Reshaping an antibody against a bacterial cytochrome P450 oxidoreductase

The target was a cytochrome P450 oxidoreductase from Burkholderiaceae, possibly a single domain of it, and the binder was an antibody Fv.

Target sequence: MDMDEQGIRALEERLRQAMIASDVNALDALLADDLSFVDATGKVWTKADDLNGHRYGMQRIDTLKVEEQSIRVYGAFAVTVTRVAISGTFAGAPFTGSLRYTRTWGETAGAWRVVAAQCGLMAF

Starting binder: VH: QVQLQESGPGLVQPSQSLSITCTVSGFSLTRNAVHWVRQSPGKGLEWLGVIFGDDYEDYNAAFISRLSISKDNSKSQVFFKMNSLQTNDTAIYFCVRGLLFYSEDAYWGQGTLVTVSA VL: DVLMTQTPLSLPVSLGDQASISCRSSQTPRKPLSVPVAEWYLQKPGQSPKLLIYKTSNRASGVPDRFSGSGSGTDFTLKISRVEAADLGVYYCFQISIEWRTFGGGTKLEIK

Structure prediction before any mutation:
């Protein structure tokens, strides 16, 4: 496994661009099929839930700016912690503010994918 | 080309359930959310809930215990069911495309009057 | 629940006048990420409401530029720079956030 910090940073940037674009094909390639994503309210989303939310407009991200990011590579997996400024809509309601994502990247089905993720609110 | 049409019972007795069907044309339910709104003399316009193309549902908290929204994409129909009606639920009920999505257009059905009479 | 107060309730005008309608929620946003926006609707007798303004300040398709929307937080305003006969009816605001989706009580724009 020849993944280094710059490789994971490139994957995180591809994910960011796919999220803003609601690029379901790119998201499908970057997310593991058994992904669990825990949102800021504690709700657990499947990969299918996340893709369908983008595909059918239940969620949209208008801006997603990386303000801080740490990347640690542990050979077979990597962990990123990314603080973002974000705006968009969820279920037709606008939101804006700051979130911190924790993502675990691992090799599955021949490619590096997000295998687990959680986001949290910044205290404000 | 975009049309929404509500079909409901007209008259309902107190404590009974209300079922309304919204039939849509000119757009796909897999690509578009449909909202429900009612208008009554006492409370004006009230947003009731929404169903999205991915079947995600969201409800006005005041109605969530007695309201359900569902759909049949292949029939181009959205279903509204509300339980335990009272006389103050008398209203015109609308289905709406384009509400809450930053849409530059909103399309409302003609509305269906539901009278709850004791 | 959040109350959405429109003022005035009735707005008598002469054709060609400016008109201004206010929409205020009873609460400020209390959740992180909450950012209310407003929509404005005109309803004529016997008709469904018609969208005029979305995202606080954007005119809907076909809406003339004499209509403008503004505001932020919990206070929003609709202005009509020169009232025409076609503008008469009842105006409703609709505030949208992750915390509430609430219509105002309406403002009747009518001839003096």
């Amino acid at each position: 496994m020849d993944m280094d910090e710059q490789g994971i940073r490139a994957l995180e940037e591809r994910l960011r661009q796919a999220m803003i674009a609601s690029d379901v094909n790119a998201l499908d390639a970057l997310l593991a099929d058994d992904l669990s994503f825990v949102d800021a309210t504690g709700k657990v989303w499947t990969k299918a839930d996340d893709l369908n939310g983008h595909r059918y407009g239940m969620q949209r991200i208008d801006t997603l700016k990386v303000e801080e990011q740490s990347i640690r590579v542990y050979g077979a997996f990597a962990v990123t912690v990314t603080r973002v400024a974000i705006s968009g809509t969820f279920a037709g309601a606008p939101f804006t503010g700051s979130l911190r994502y924790t993502r675990t990247w691992g090799e599955t089905a021949g490619a590096w994918r997000v295998v687990a993720a959680q986001c949290g609110l910044m205290a404000f | 080309q975009v049309q929404l049409q509500e079909s409901g019972p007209g008259l309902v007795q107190p404590s009974q359930s209300l079922s309304i069907t919204c039939t849509v044309s000119g757009f796909s339910l897999t690509r578009n959310a449909v909202h429900w709104v009612r208008q009554s003399p006492g409370k004006g316009l009230e947003w009731l809930g929404v169903i999205f193309g991915d079947d995600y549902e969201d409800y006005n908290a005041a109605f969530i215990s007695r309201l359900s929204i569902s759909k049949d994409n292949s029939k181009s129909q959205v279903f509204f069911k509300m339980n335990s009606l009272q006389t103050n639920d008398t209203a015109i009920y609308f289905c709406v495309r384009g509400l809450l999505f930053y849409s530059e257009d909103a399309y409302w059905g003609q509305g269906t009057l539901v009278t709850v009479s004791a | 629940d959040v109350l959405m107060t429109q003022t005035p309730l009735s707005l008598p005008v002469s054709l060609g006048d400016q008109a201004s309608i206010s929409c205020r929620s009873s609460q400020t946003p209390r959740k992180p990420l909450s950012v209310p926006v407003a929509e404005w609707y005109l309803q004529k007798p016997g008709q469904s409401p018609k969208l005029l303004i979305y995202k606080t300040s954007n005119r809907a398709s076909g809406v003339p530029d004499r209509f403008s929307g503004s505001g932020s937080g919990t206070d929003f305003t609709l202005k009509i720079s020169r009232v025409e006969a076609a503008d008469l009816g009842v105006y409703y605001c609709f505030q949208i956030s992750i915390e509430w989706r609430t219509f105002g009580g309406g403002t009747k724009l009518e001839i003096k």

The site spanned a helix bearing N52 and Y56, the neighboring loop residue M58, two strands joined by a turn at A91 and G92, and the strand residues W45 and L121. Binder residues carry H: for the heavy chain or L: for the light, and unprefixed residues are the target's. Numbering is sequential along each chain.

All structures and binding outcomes here were predicted from modeled complexes rather than measured. Each variant was built on the best design so far, the incumbent, and compared with it.

Variant 1. H:T30→V and H:G53→P replaced residues that grazed Y56, H:D58→E one that grazed A91, and L:S97→G one that brushed A93 and P94. Set against the incumbent, this variant was a far weaker predicted binder and was dropped. It could not be placed reliably on the target, so contacts offered no explanation. Adding proline and moving glycines may have disturbed the loops.

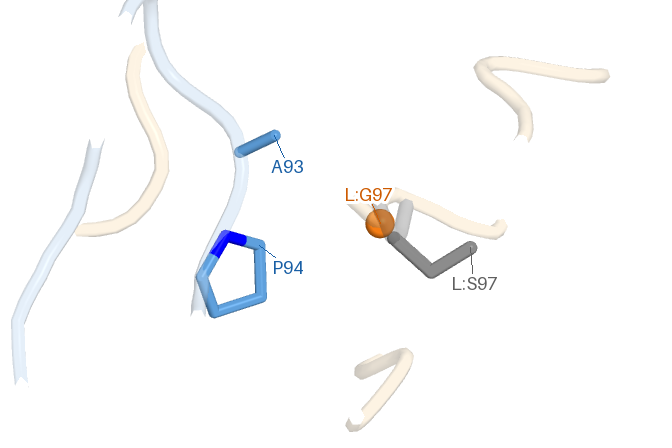
L:S97→G beside A93 and P94, with the old side chain gray, the new one orange and target residues blue. The close-ups each come from a single predicted structure, whose polar contacts are dashed; a bond that most other predictions lack is treated as absent in the text.

Variant 2. H:F52→G removed a ring lying against M58 and A91, H:G53→T enlarged its neighbor near Y56, and L:L33→M replaced a leucine that touched T96, G97 and L121 and shared a backbone hydrogen bond with T96. The computed verdict was a severely impaired binder, and the incumbent stayed. No dependable binding arrangement emerged, though losing the ring plausibly left a hydrophobic gap.

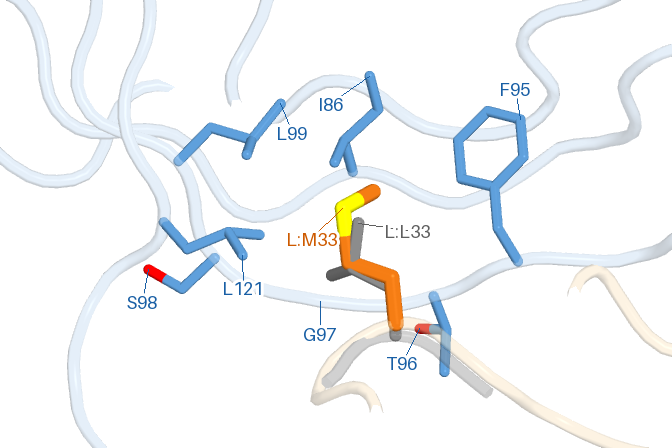
L:L33→M among I86, F95 to L99, and L121.

Variant 3. H:N32→Y, H:A33→G and H:E104→I changed residues without steady target contacts, while L:R101→Q replaced an arginine hydrogen-bonded to the A91 backbone. The predicted affinity trailed the incumbent's by a wide margin, and nothing was kept. The complex was too uncertain to interpret, but the shorter glutamine may have failed to reach A91.

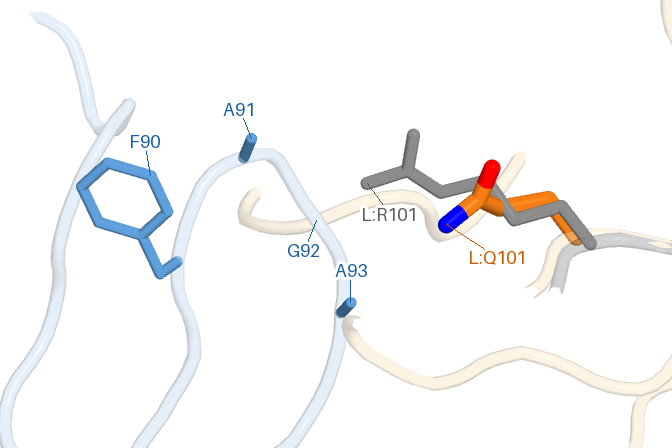
L:R101→Q laid onto the incumbent's pose, beside F90 to A93.

Variant 4. H:Y56→G removed a ring touching W45, M58, F90 and A91. With it came H:L100→F, at a contact with G92, and L:L33→I, at the contact with T96, G97 and L121. Once these were in the sequence, modeled affinity was much lower, and the starting design stood. No trustworthy placement was found. Stripping the broadly engaged tyrosine was a likely cost, though it was not tested alone.

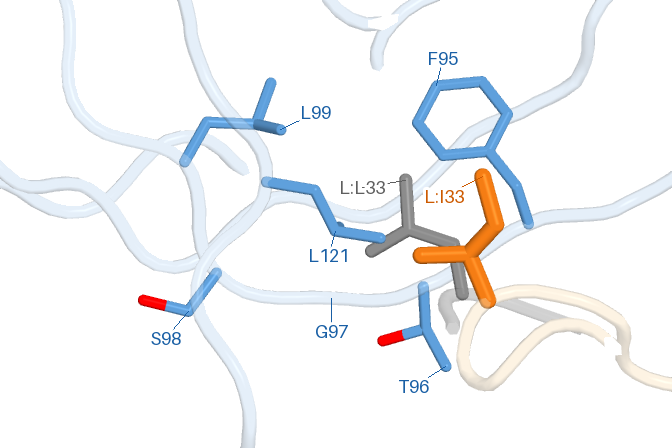
L:L33→I beside F95 to L99 and L121.

Variant 5. H:T30→E changed a residue that skimmed Y56, while H:A33→L and H:D55→I changed two with no lasting contact. This binder was predicted to outbind the incumbent, and all three substitutions were carried forward. H:L33 now met A91, H:I55 lay against D49, N52 and M58, and H:E30 still only skimmed Y56. H:R31 and H:F52 gained Y56 and H:F101 gained R60, although H:F52 left A91, H:D54 left Y56 and L:V35 left P94. The larger nonpolar side chains probably filled unused space, and removing an aspartate near D49 may have eased charge repulsion.

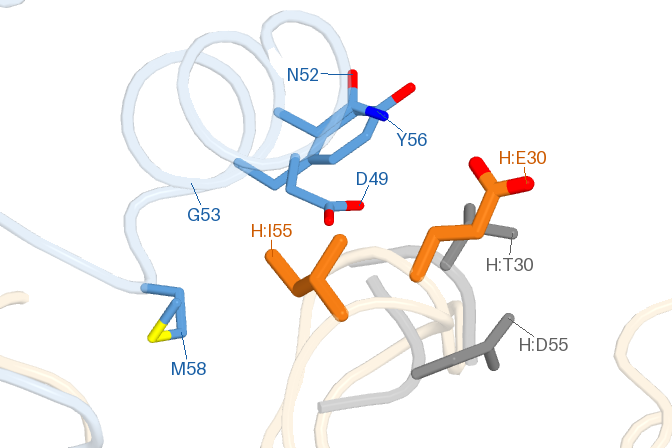
H:D55→I and H:T30→E near D49, N52, Y56 and M58, with the old binder laid onto the new pose.

Variant 6. H:R31→S shortened a residue resting on Y56, L:P29→K changed one without steady contact, and L:L33→S replaced the leucine spanning T96, G97, L99 and L121. This form was expected to grip the target less tightly and was set aside. H:S31 still reached Y56, but L:S33 only brushed T96 and lost the backbone hydrogen bond. L:P32 also left L121, and L:V35 left F95 and T96. New contacts from H:I55 to K43 and L:I98 to F95 did not compensate, suggesting that the leucine had helped seat the whole CDR-L1 loop.

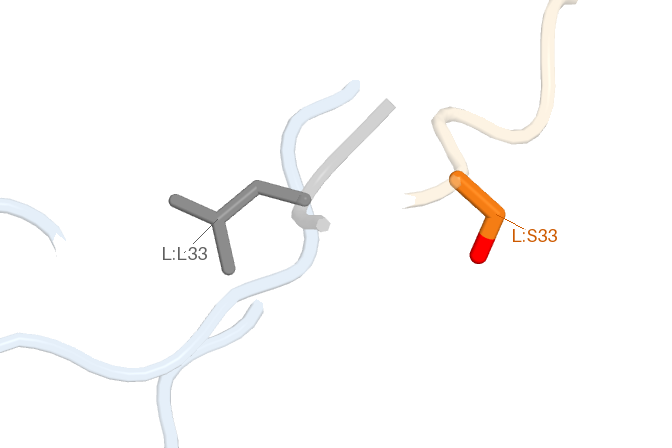
L:L33→S, with the old binder laid onto the new pose.

Variant 7. H:E30→T restored the original residue at a glancing contact with Y56, H:I55→D did so at the contact with D49, N52 and M58, and L:V35→T altered a valine on F95 and T96. Set against the incumbent, the variant was a much weaker binder in the model and was discarded. The binder shifted, H:D55 held no steady contact, and L:T35 merely grazed P94 to T96. H:L33 lost A91, H:F52 moved from Y56 to A91, and H:Y102 lost a hydrogen bond to R60. Aspartate again seemed ill suited beside D49, though the polar threonine at L:35 could have contributed.

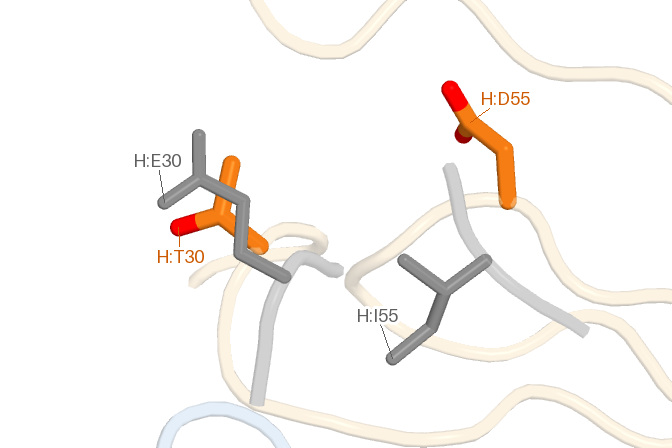
H:I55→D and H:E30→T, with the old binder laid onto the new pose.

Variant 8. H:I55→N altered the contact with D49, N52 and M58, and H:L100→F enlarged a residue lightly touching Y56, G57 and G92. L:V37→A trimmed a contact with P94, and L:R101→K replaced the hydrogen-bond donor to A91. The predicted verdict was a greatly impaired binder, leaving the incumbent in place. Without a credible complex, the cause stayed open, although both H:L100→F and loss of the arginine had appeared in earlier poor variants.

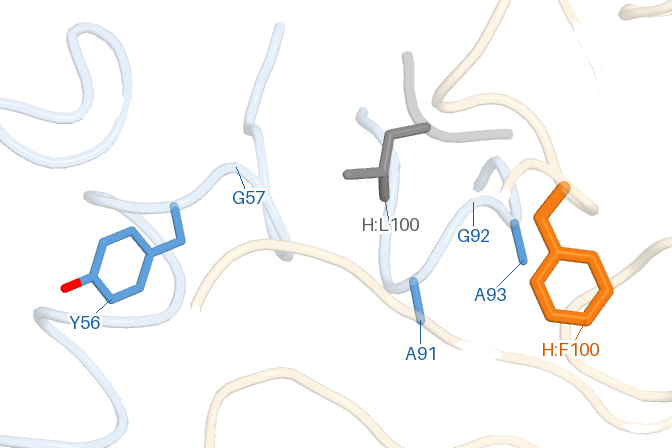
H:L100→F laid onto the incumbent's pose, near Y56, G57 and A91 to A93.

Variant 9. H:Y56→S removed the ring on M58, F90 and A91, and H:Y102→W replaced the hydrogen-bond partner of R60. L:R30→M changed a residue grazing F124, and L:L33→I reshaped the contact with T96, G97, L99 and L121. Computed affinity fell far short of the incumbent's, and none was retained. H:S56 only brushed K43 and W45, H:W102 and L:M30 had no stable partners, and L:P32 lost L121. Because L:I33 preserved the leucine's contacts and added F95, the missing H:Y56 ring was a likelier cause.

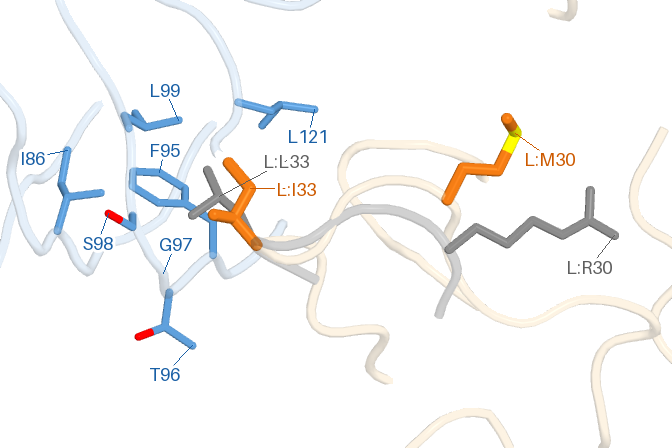
L:L33→I and L:R30→M, with I86, F95 to L99, and L121.

Variant 10. H:R31→K changed the residue on Y56, H:I55→L the one on D49, N52 and M58, and H:Y56→N the one on M58, F90 and A91. With these in the sequence, predicted affinity was far lower, and the incumbent remained. H:K31 and H:L55 made no persistent contact, and H:N56 kept only M58. Asparagine probably could not replace the broad aromatic surface against F90 and A91, though the other substitutions may have shared the blame.

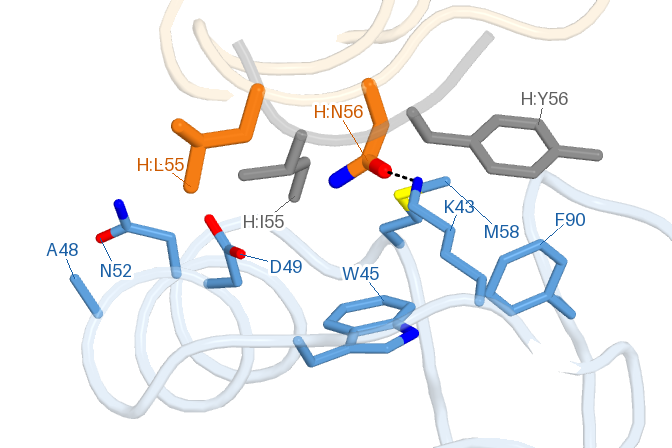
H:I55→L and H:Y56→N near W45, D49, N52, M58 and F90.

Variant 11. H:L33→M changed the residue on A91, H:L100→I one skimming Y56, G57 and G92, and L:I96→N one resting on A93. This binder underperformed the incumbent in the prediction and was not kept. H:M33 retained A91, H:I100 grazed only G92, and L:N96 exchanged its A93 contact for a hydrogen bond to the G92 backbone. H:Y102 also lost its bond to R60. The new hydrogen bond may not have repaid the cost of taking an amide out of water and losing a nonpolar contact.

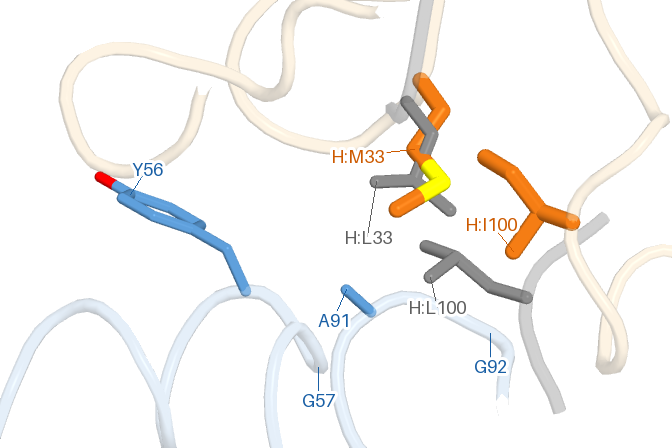
H:L100→I and H:L33→M beside Y56, G57, A91 and G92.

Variant 12. H:I55→L reshaped the contact with D49, N52 and M58, and H:Y102→G removed the side chain bonded to R60. L:V37→T changed a residue on P94, and L:I98→L one brushing A93 to F95. This form was predicted to grip the target more tightly and became the incumbent. H:L55 kept the isoleucine's partners and added a backbone hydrogen bond to K43. L:L98 settled against F95, L:T37 held P94, L:V35 regained it, and H:G102 made no steady contact. The leucines' branching may have fitted better, but no substitution was isolated. H:L55 had been disengaged in variant 10, so its fit apparently depended on its surroundings, perhaps on H:Y56.

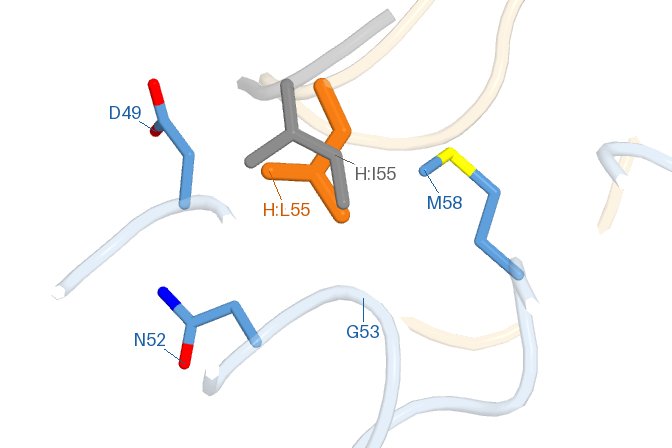
H:I55→L beside D49, N52, G53 and M58.

Variant 13. H:L100→Y replaced a leucine now against G57 and A91, H:F101→L a ring on R60, and L:P32→I a proline lying along L121 to F124. Set against the incumbent, this was a weaker predicted binder and was dropped. H:Y100 lost steady contact, H:L101 still met R60, and L:I32 kept only M122 and A123. H:R31 gained a hydrogen bond to the R55 backbone, while H:L55 left D49. Tyrosine may have been too bulky, and proline's rigidity may have helped shape CDR-L1.

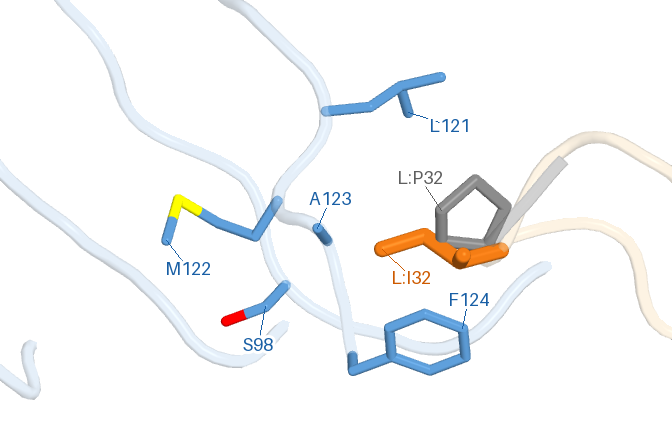
L:P32→I beside S98 and L121 to F124.

Variant 14. H:L55→R replaced the leucine engaging K43, D49, N52 and M58, L:S97→G a serine grazing A93, and L:L98→P the leucine on F95. The modeled verdict was a severely impaired binder, so the incumbent stood. H:R55 kept the K43 bond and added a salt bridge with D49 and a hydrogen bond to the V44 backbone, but gave up N52 and M58. L:P98 only skimmed A93 to F95, and H:F52 lost Y56, H:L100 lost A91 and L:P32 lost L121. The polar gains apparently could not offset the lost packing, and adjacent glycine and proline may have distorted CDR-L3.

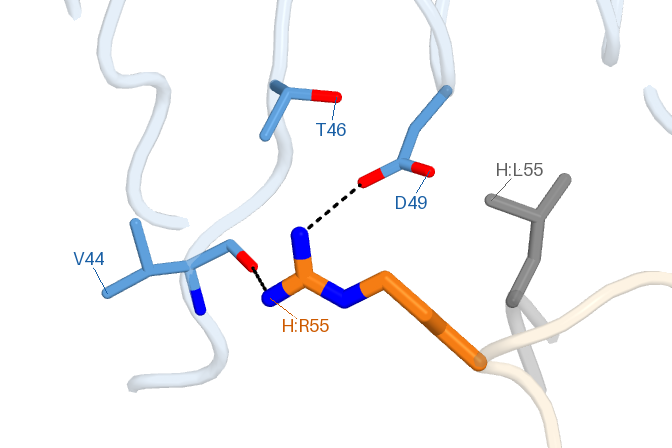
H:L55→R near V44, T46 and D49, with the old binder laid onto the new pose.

The best design was variant 12, predicted to bind far better than the start, with a confidently modeled interface. It carried H:T30→E, H:A33→L, H:D55→L (by way of isoleucine), H:Y102→G, L:V37→T and L:I98→L.

Final binder: VH: QVQLQESGPGLVQPSQSLSITCTVSGFSLERNLVHWVRQSPGKGLEWLGVIFGDLYEDYNAAFISRLSISKDNSKSQVFFKMNSLQTNDTAIYFCVRGLLFGSEDAYWGQGTLVTVSA VL: DVLMTQTPLSLPVSLGDQASISCRSSQTPRKPLSVPTAEWYLQKPGQSPKLLIYKTSNRASGVPDRFSGSGSGTDFTLKISRVEAADLGVYYCFQISLEWRTFGGGTKLEIK

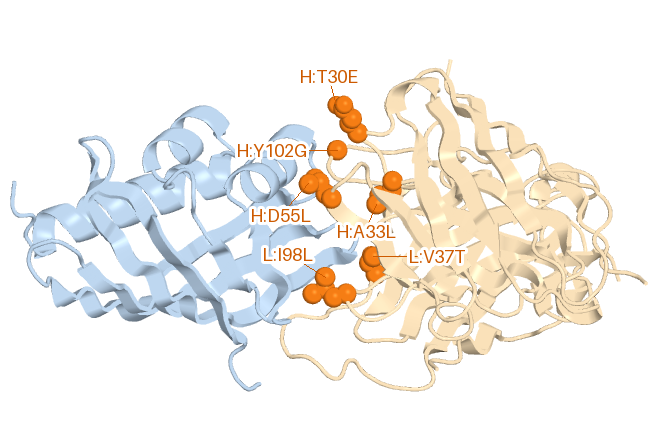
The final complex, with the target pale blue, the binder pale orange and side chains that differ from the start as orange spheres.

The predictions favored a largely nonpolar surface secured by hydrogen bonds involving the backbone. On the heavy chain, that meant aromatic rings at H:52 against Y56 and M58 and at H:56 against M58, F90 and A91. It also meant leucine or isoleucine at H:55 against the helix, and leucines at H:33 and H:100 beside A91. On the light chain, they favored proline at L:32 along L121 to F124 and a branched hydrophobic residue at L:33, its backbone bonded to T96. Aliphatic side chains at L:35, L:96 and L:98 covered A93 to T96, and arginine at L:101 reached the A91 backbone. The H:102 side chain was dispensable in the final setting.

The predictions disfavored small or polar replacements at H:56 and L:33, charged or polar residues at H:55, aromatic bulk at H:100, and loss of H:F52 or L:R101. Every variant combined several substitutions, so each preference remained an inference, but extra polar bonds repeatedly failed to rescue variants that had given up close nonpolar packing.